# Side-chain swaps in a minibinder against a bacterial HEAT repeat protein

The target was a bacterial HEAT repeat domain-containing protein.

Target sequence: MDIAATLRSYDGKRVAPFRAVAEAVRDAPESAVDLLVDIAASDEMELQVGATWVLKHLAEQGVAPRGRNAAALLGLLGRPIAPDALLHILQTLPHMHLDADGLGGLRDALLTLTGSKRTFIRTWAYNGLGVLAARDPSLRPEVERLFDQAVKTDSAAVKVRIRHARSAMARCRRGQADASPEEIPGRSGR

Starting binder sequence: MDDDFDWDQYRVLRELFFEAADSQPDLSRREKARLKRRFRRAMRRYEREGITVGYFDDVFDLLP

Folding the sequences together gives this model.
């Protein structure tokens, strides 16, 4: 299957091309992540939306971007890519294993996205801040302060997502309190 | 229909919207049910018209 050509056939509406790619890469998903991250960096909207949709799907199946691929994918959050691609990357973030490097750039990108005119993007940007604070306890006071402000001023959808993000942070805090300072548990189980 | 519409993103959106509607302390049971019916009607229109997830965002304007 020519993955890029299949994704490029996206009509702006229907996800059948994305499902076809997800099915085609099922037997070798790890190598597909490398290729899909490269495709997501394209300036073509269909490739951005499609590659990030499939990456989100693979991450939900336990095959998330790592290392350089994680850094490259998260770096796209600071670029003027398609809104649906931004959303897909934000929804992929909870499944990713993040190294300590580059977390400052991610924090800044997420803060910018909490100001989006799109409720769904703001919702998942706040969720992303919770994921980041779960990984870096030094960020928790700032993130909790941002959550407190958002539940006063933002939509009910954002409030709901923040409640779930706080629950996930609380579970991670218990895990970090039990772990060696040299080892930080993954955000989600295994 | 199943291959064409982003049902995975729809489920994420619906769960969020329904939980948000249910959390509204000033709404009656009937008013909450009405919000959920309006949500479903909007989603059927989006599916019929092929509107992408990025445009689903208008549905959040239904929440008080």
């Amino acid at each position: 299957m020519d993955i890029a050509a299949t994704l490029r056939s996206y009509d702006g509406k229907r996800v059948a091309p994305f499902r076809a790619v997800a099915e085609a890469v099922r037997d070798a998903p790890e190598s597909a992540v490398d290729l899909l991250v490269d495709i997501a960096a394209s300036d073509e909207m269909e490739l951005q939306v499609g590659a990030t949709w499939v990456l989100k799907h693979l991450a939900e199946q336990g095959v998330a971007p790592r290392g350089r691929n994680a850094a490259a994918l998260l770096g796209l959050l600071g670029r003027p890519i398609a809104p649906d691609a931004l959303l897909h990357i934000l929804q992929t973030l909870p499944h990713m294993h993040l190294d300590a490097d580059g977390l400052g750039g991610l924090r800044d990108a997420l803060l910018t996205l909490t100001g989006s005119k799109r409720t769904f993007i703001r919702t998942w940007a706040y969720n992303g801040l919770g994921v980041l604070a779960a990984r870096d306890p030094s960020l928790r006071p700032e993130v909790e302060r941002l959550f407190d402000q958002a539940v006063k001023t933002d939509s009910a959808a954002v409030k709901v997502r923040i409640r779930h993000a706080r629950s996930a942070m609380a579970r991670c805090r218990r895990g970090q309190a039990d772990a060696s300072p040299e080892e930080i548990p993954g955000r989600s189980g295994r | 229909m199943d291959d064409d519409f982003d049902w995975d993103q729809y489920r994420v959106l619906r769960e969020l919207f329904f939980e948000a509607a249910d959390s509204q302390p000033d709404l009656s049971r009937r008013e909450k049910a009405r919000l959920k019916r309006r949500f479903r009607r909007a989603m059927r229109r989006y599916e019929r018209e092929g509107i992408t997830v990025g445009y689903f965002d208008d549905v959040f304007d239904l929440l008080p």

Every structure and binding outcome here was computed, not measured.

## Trial 1: Ala20 to tryptophan, Gln24 to isoleucine

The binder received tryptophan in place of Ala20, in its first helix, and isoleucine in place of Gln24, in a loop. Ala20 had rested against target Ala156, which Gln24 only grazed. Incorporating both swaps was predicted to reduce affinity sharply.

The tryptophan reached target Ala156 and Val160, while the isoleucine found no lasting partner. Binder Gln9 lost its contact with target Phe120, suggesting that the bulky ring nudged the helix, though neither swap was tested alone.

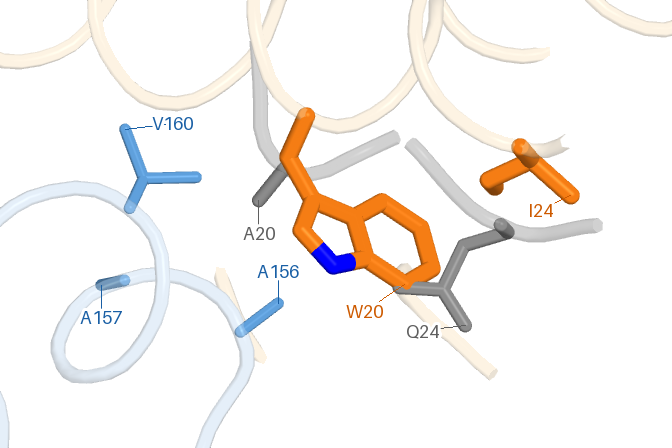
Tryptophan in place of Ala20 and isoleucine in place of Gln24, with old side chains gray, new ones orange, and target Ala156, Ala157 and Val160 blue. Only one of the repeated predictions is pictured each time, with dashes for its possible hydrogen bonds; the text goes by what most predictions agree on, which may be fewer bonds.

## Trial 2: Val53 to leucine

Binder Val53, in a loop, only brushed target Asp84. Leucine in place of Val53 was expected to leave binding about as it was.

The leucine touched target Asp84 and His88 and formed a backbone hydrogen bond with Asp84. These added contacts brought no evident benefit, and the swap was not kept.

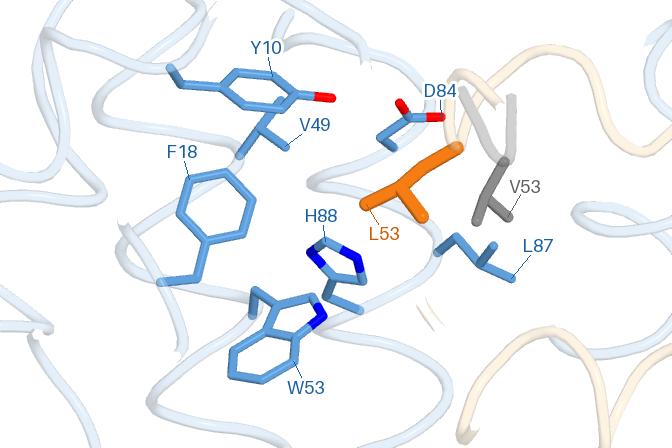
Leucine in place of Val53, with target Trp53, Asp84, Leu87 and His88.

## Trial 3: Thr52 to aspartate

This trial put aspartate in place of Thr52, a binder loop residue lightly touching target Tyr10 and Lys13. The variant's predicted affinity came out far behind that of the best design so far, still the starting sequence.

The binder could no longer be placed reliably. Repulsion from nearby target Asp84 was one possible cause.

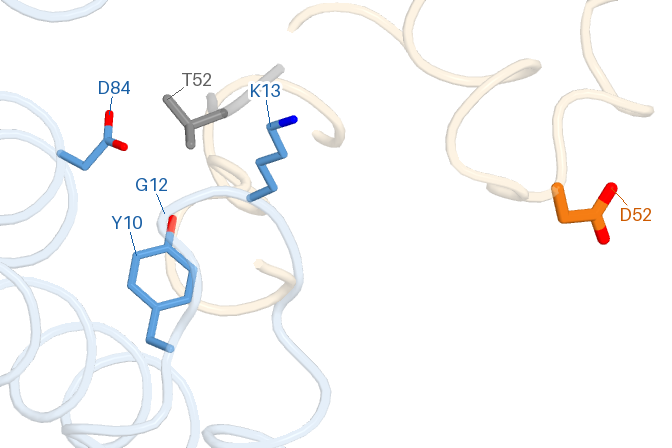
Aspartate in place of Thr52, overlaid on the earlier pose, with target Tyr10, Lys13 and Asp84.

## Trial 4: Leu16 and Glu49 to serine

Serine went in place of both Leu16 and Glu49. From the binder's first helix, Leu16 had nestled among target Phe120, Thr123, Ala157 and Val160; from the second, Glu49 had made a backbone hydrogen bond with target Lys13. The computed outcome was no real change in binding, and the pair was set aside.

Ser16 retained only target Phe120, and Ser49 just skimmed target Arg14. The contacts did not explain why these losses cost so little.

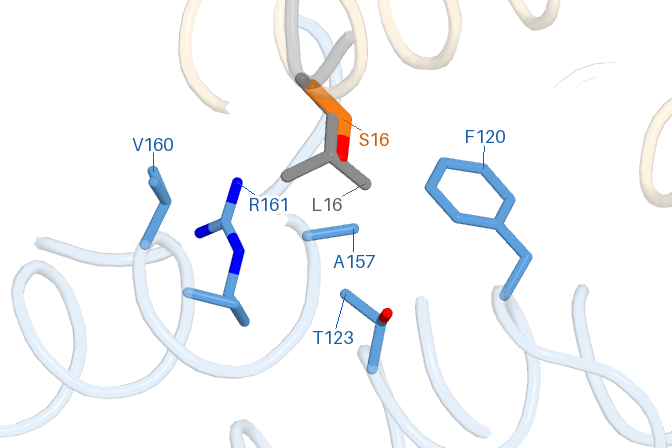
Serine in place of Leu16, with target Phe120, Thr123, Ala157 and Val160.

## Trial 5: Leu16 to lysine, Gly54 to alanine

The binder took lysine in place of Leu16, at that same largely nonpolar patch, and alanine in place of Gly54, a loop residue grazing target Asp84 and Arg118. The predicted verdict was a severely impaired binder.

No trustworthy pose emerged. Burying a charge may have been costly, or the loop may have needed glycine's flexibility; the trial could not separate the two.

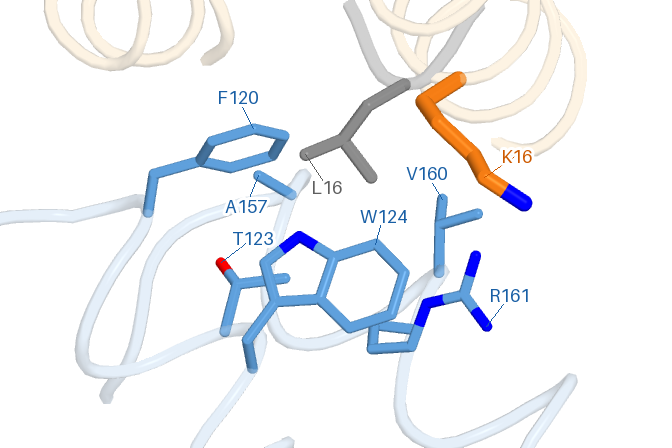
Lysine in place of Leu16, with target Phe120, Trp124, Val160 and Arg161.

## Trial 6: Asp6 to asparagine, Leu16 to methionine

Asparagine in place of Asp6 accompanied methionine in place of Leu16. Asp6, in the binder's opening loop, had touched target Val15 and hydrogen-bonded to target Trp53, while Leu16 occupied the patch beside target Phe120. Modelled binding moved downward relative to the best design so far.

Asn6 lost the hydrogen bond, and Met16 kept target Phe120 and Thr123 but not Ala157 or Val160. Since serine had been tolerated at binder position 16, the asparagine was a plausible but unproven cause.

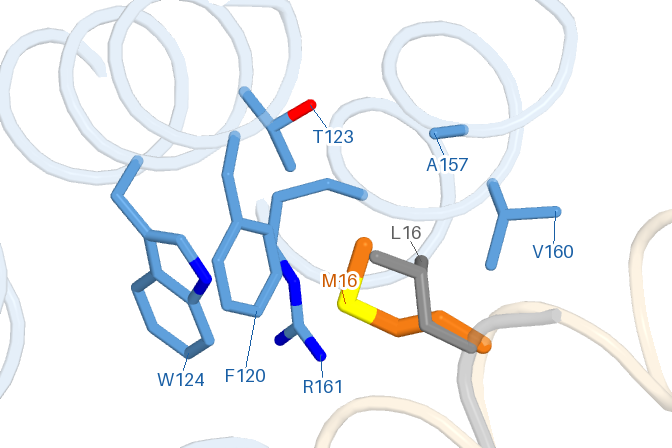
Methionine in place of Leu16, with target Phe120, Thr123, Ala157 and Val160.

## Trial 7: Asp3 to glutamate

Asp3, in the binder's opening loop, scarcely reached target Arg19. Incorporating glutamate in place of Asp3 was predicted to leave affinity essentially unaltered.

Glu3 made a backbone hydrogen bond with target Arg19, and binder Asp2 gained a salt bridge to target Arg14. Such pairings at a chain's end probably added little because water competed for them. The swap was dropped.

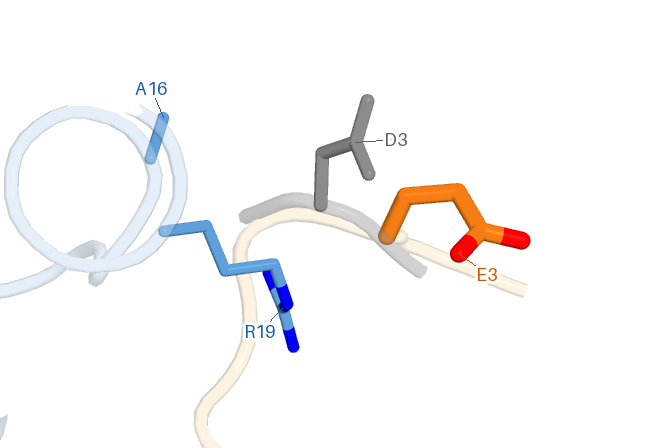
Glutamate in place of Asp3, with target Ala16 and Arg19.

## Trial 8: Ala20 to leucine

Leucine in place of Ala20 enlarged the binder side chain facing target Ala156. This swap was expected to weaken binding greatly.

Leucine added target Ala157 and Val160, but binder Gln9 again lost target Phe120, as in the tryptophan variant. The helix likely needed a small residue here to sit properly, whatever extra contacts a larger one offered.

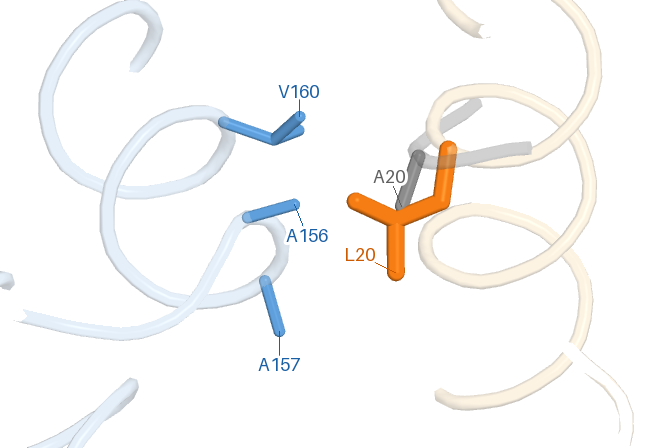
Leucine in place of Ala20, with target Ala156, Ala157 and Val160.

## Trial 9: Asp6 to glutamate, Phe60 to leucine

The binder received glutamate in place of Asp6 and leucine in place of Phe60. Asp6 had contacted target Val15 and Trp53; Phe60, in the third helix, had leaned on target Thr119, Phe120 and Ala157. Predicted affinity came out ahead, making this the best design so far, and both swaps were carried forward.

The pose shifted. Glu6 formed a salt bridge with target Arg19 and took over from binder Asp4 a main-chain hydrogen bond to target Val15. Binder Trp7 and Asp8 engaged target Lys13, while Leu60 kept target Thr119 and Ala157. Glutamate's longer reach may have realigned the loop, though the smaller leucine could also have helped.

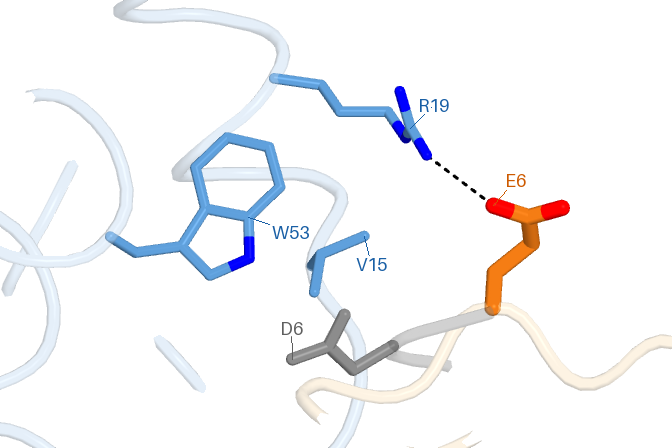
Glutamate in place of Asp6, with target Val15, Arg19 and Trp53.

## Trial 10: Gly54 to tyrosine, Leu60 to phenylalanine

Tyrosine in place of Gly54 came with phenylalanine in place of Leu60. Binder Gly54 had shared a backbone hydrogen bond with target Arg118, and Leu60 had touched target Thr119 and Ala157. The computed outcome was a loss of binding.

Tyrosine kept the bond and reached target Pro83, while phenylalanine regained target Phe120. Binder Val53, however, lost target Lys13. Either ring might have crowded the fit.

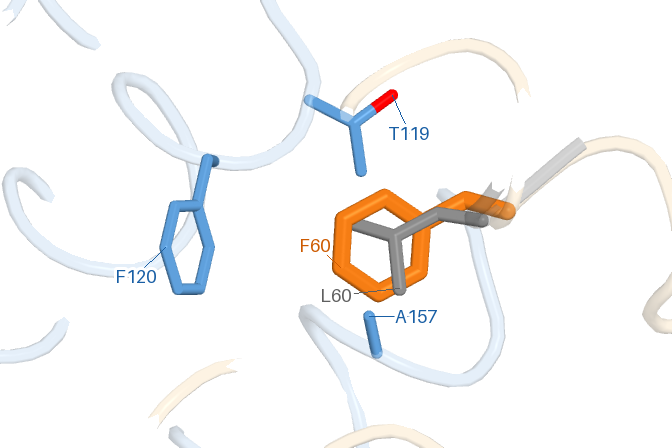
Phenylalanine in place of Leu60, with target Thr119, Phe120 and Ala157.

## Trial 11: Glu19 to serine

This trial put serine in place of Glu19 in the binder's first helix. The glutamate had lain against target Val160 and His164, hydrogen-bonding to the histidine and forming a salt bridge with target Arg163. The predicted verdict was an impaired binder.

Serine retained only target Val160. Short and uncharged, it apparently could not replace those polar links.

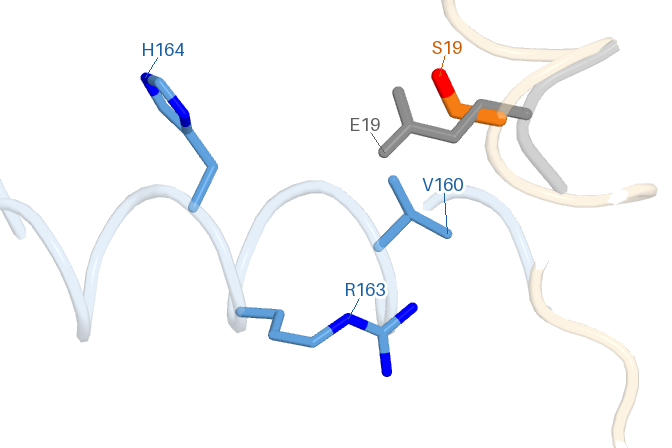
Serine in place of Glu19, with target Val160, Arg163 and His164.

## Trial 12: Trp7 to glutamine

Glutamine went in place of Trp7, a binder loop residue lying against target Lys13 and Arg14. Per the model, binding declined from the best design so far.

Glutamine held no steady contact and the pose shifted. Binder Glu6 and Asp8 lost their main-chain hydrogen bonds, and Asp8 approached the like-charged target Glu60. The broad indole ring had probably braced the whole loop.

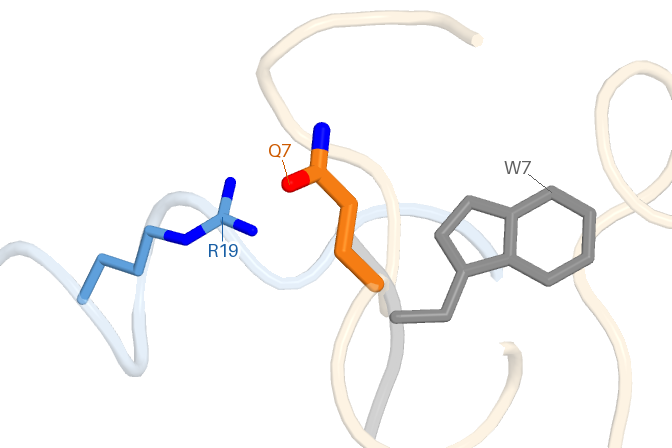
Glutamine in place of Trp7, with the old binder overlaid on the new pose and target Arg19 drawn.

## Trial 13: Ile51 to proline

Ile51, in the loop after the binder's second helix, made a backbone hydrogen bond with target Lys13. Incorporating proline in place of Ile51 was predicted to boost affinity, and this variant became the best design so far.

Proline settled against target Gly12 and Lys13. Binder Tyr46 and Glu47 gained contacts with that lysine, and binder Phe56 met target Phe120, although binder Thr52 and Val53 let go of target Gly12. Proline's ring restricts the backbone and may have fixed a favorable loop shape.

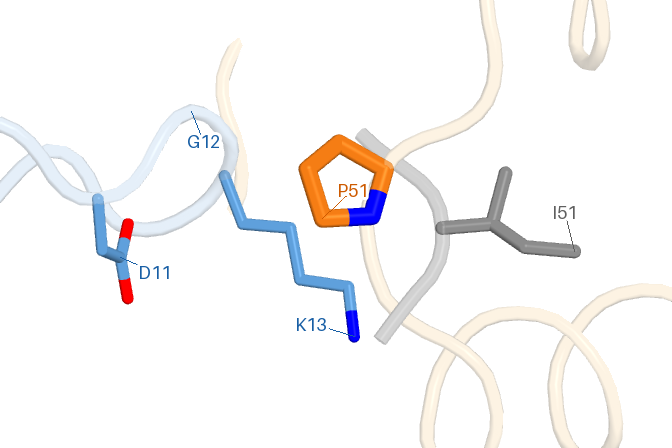
Proline in place of Ile51, with target Asp11, Gly12 and Lys13.

## Trial 14: Asp8 to serine, Glu47 to arginine

The binder took serine in place of Asp8 and arginine in place of Glu47, in its opening loop and second helix respectively. Both old residues had backbone hydrogen bonds with target Lys13; Asp8 also bonded to target Trp53 and His88, close to the like-charged target Asp84. The pair was expected to weaken binding.

Arg47 preserved its backbone bond, but Ser8 bonded only to target His88, and binder Tyr46 lost target Lys13. The missing bonds, or added positive charge near a basic target loop, could have been responsible.

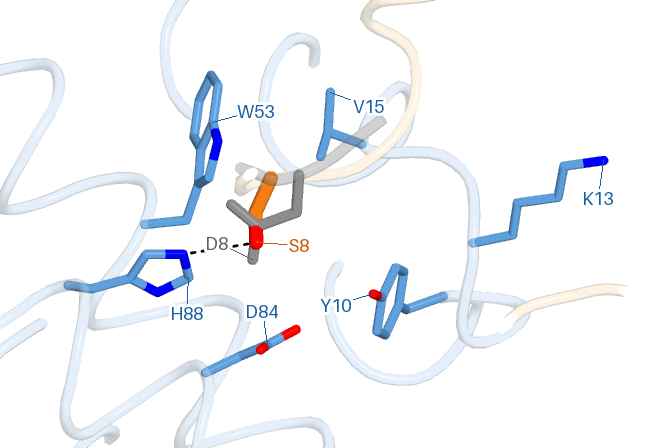
Serine in place of Asp8, with target Lys13, Trp53, Asp84 and His88.

## Trial 15: Val12 to alanine, Tyr55 to methionine

Alanine in place of Val12 accompanied methionine in place of Tyr55. Val12, in the binder's first helix, had pressed against target Phe120 and Trp124; Tyr55, in the third, had no stable target partner. Predicted affinity came out behind the best design so far.

Alanine merely brushed target Gln91 and Phe120, and methionine remained unengaged. Lost hydrophobic packing seemed the likelier cause, though the swaps were not separated.

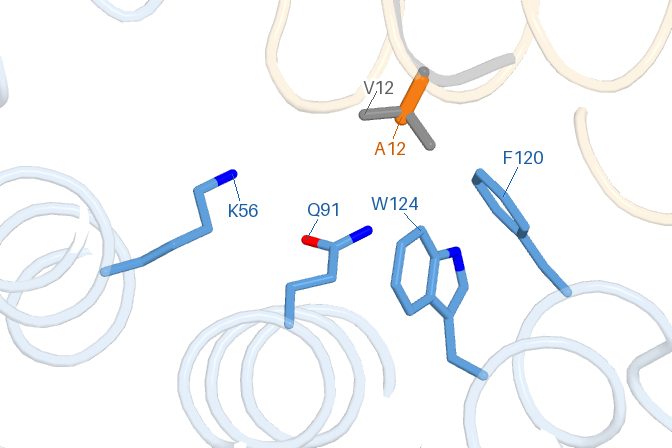
Alanine in place of Val12, with target Gln91, Phe120 and Trp124.

## Trial 16: Asp8 to serine

Serine in place of Asp8 was tried alone, replacing the binder residue bonded to target Lys13, Trp53 and His88. The computed outcome was a loss of binding.

Serine held only target His88, and binder Trp7, Tyr46 and Pro51 lost packing against target Lys13 or Arg14. This swap was thus harmful even without Arg47. Aspartate's hydrogen bonds apparently outweighed any repulsion from target Asp84.

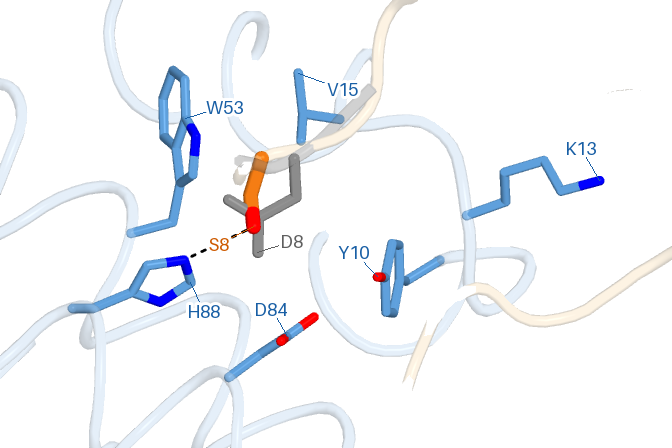
Serine in place of Asp8, with target Tyr10, Lys13, Trp53, Asp84 and His88.

## The final design

The overall best design carried glutamate in place of Asp6, proline in place of Ile51 and leucine in place of Phe60. It was predicted to bind far better than the starting design, with a confidently modelled interface.

Final binder sequence: MDDDFEWDQYRVLRELFFEAADSQPDLSRREKARLKRRFRRAMRRYEREGPTVGYFDDVLDLLP

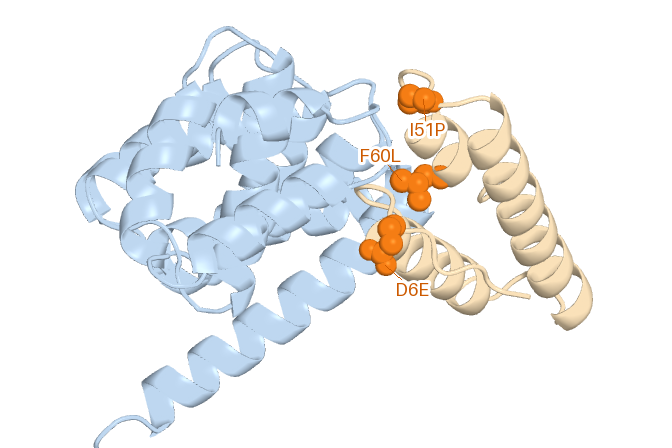
The final complex, with the target pale blue, the binder pale orange and the changed side chains as orange spheres.

## What this target wanted from a binder

Around target Phe120, Trp124, Ala157 and Val160, the predictions favored a nonpolar face, supplied by binder Val12, Leu13, Leu16, Phe56 and Leu60, although position 16 tolerated serine in one paired trial. They also favored a small residue, binder Ala20, opposite target Ala156. Acidic side chains met the surrounding arginines: binder Glu6, Glu19 and Asp57 paired with target Arg19, Arg163 and Arg118, respectively, though Asp57 was never varied.

The target loop from Gly12 to Val15 was best held by backbone hydrogen bonds, supported by the binder's aromatic Trp7, hydrogen-bonding Asp8 and rigid Pro51.

The predictions disfavored bulk at binder position 20, aspartate at 52, glutamine at 7, and serine at 8 or 19. Paired swaps cast less certain doubt on lysine at 16, asparagine at 6, alanine at 12 and replacing Gly54. Extra contacts alone were a poor guide to predicted binding, especially when they came at the expense of existing ones.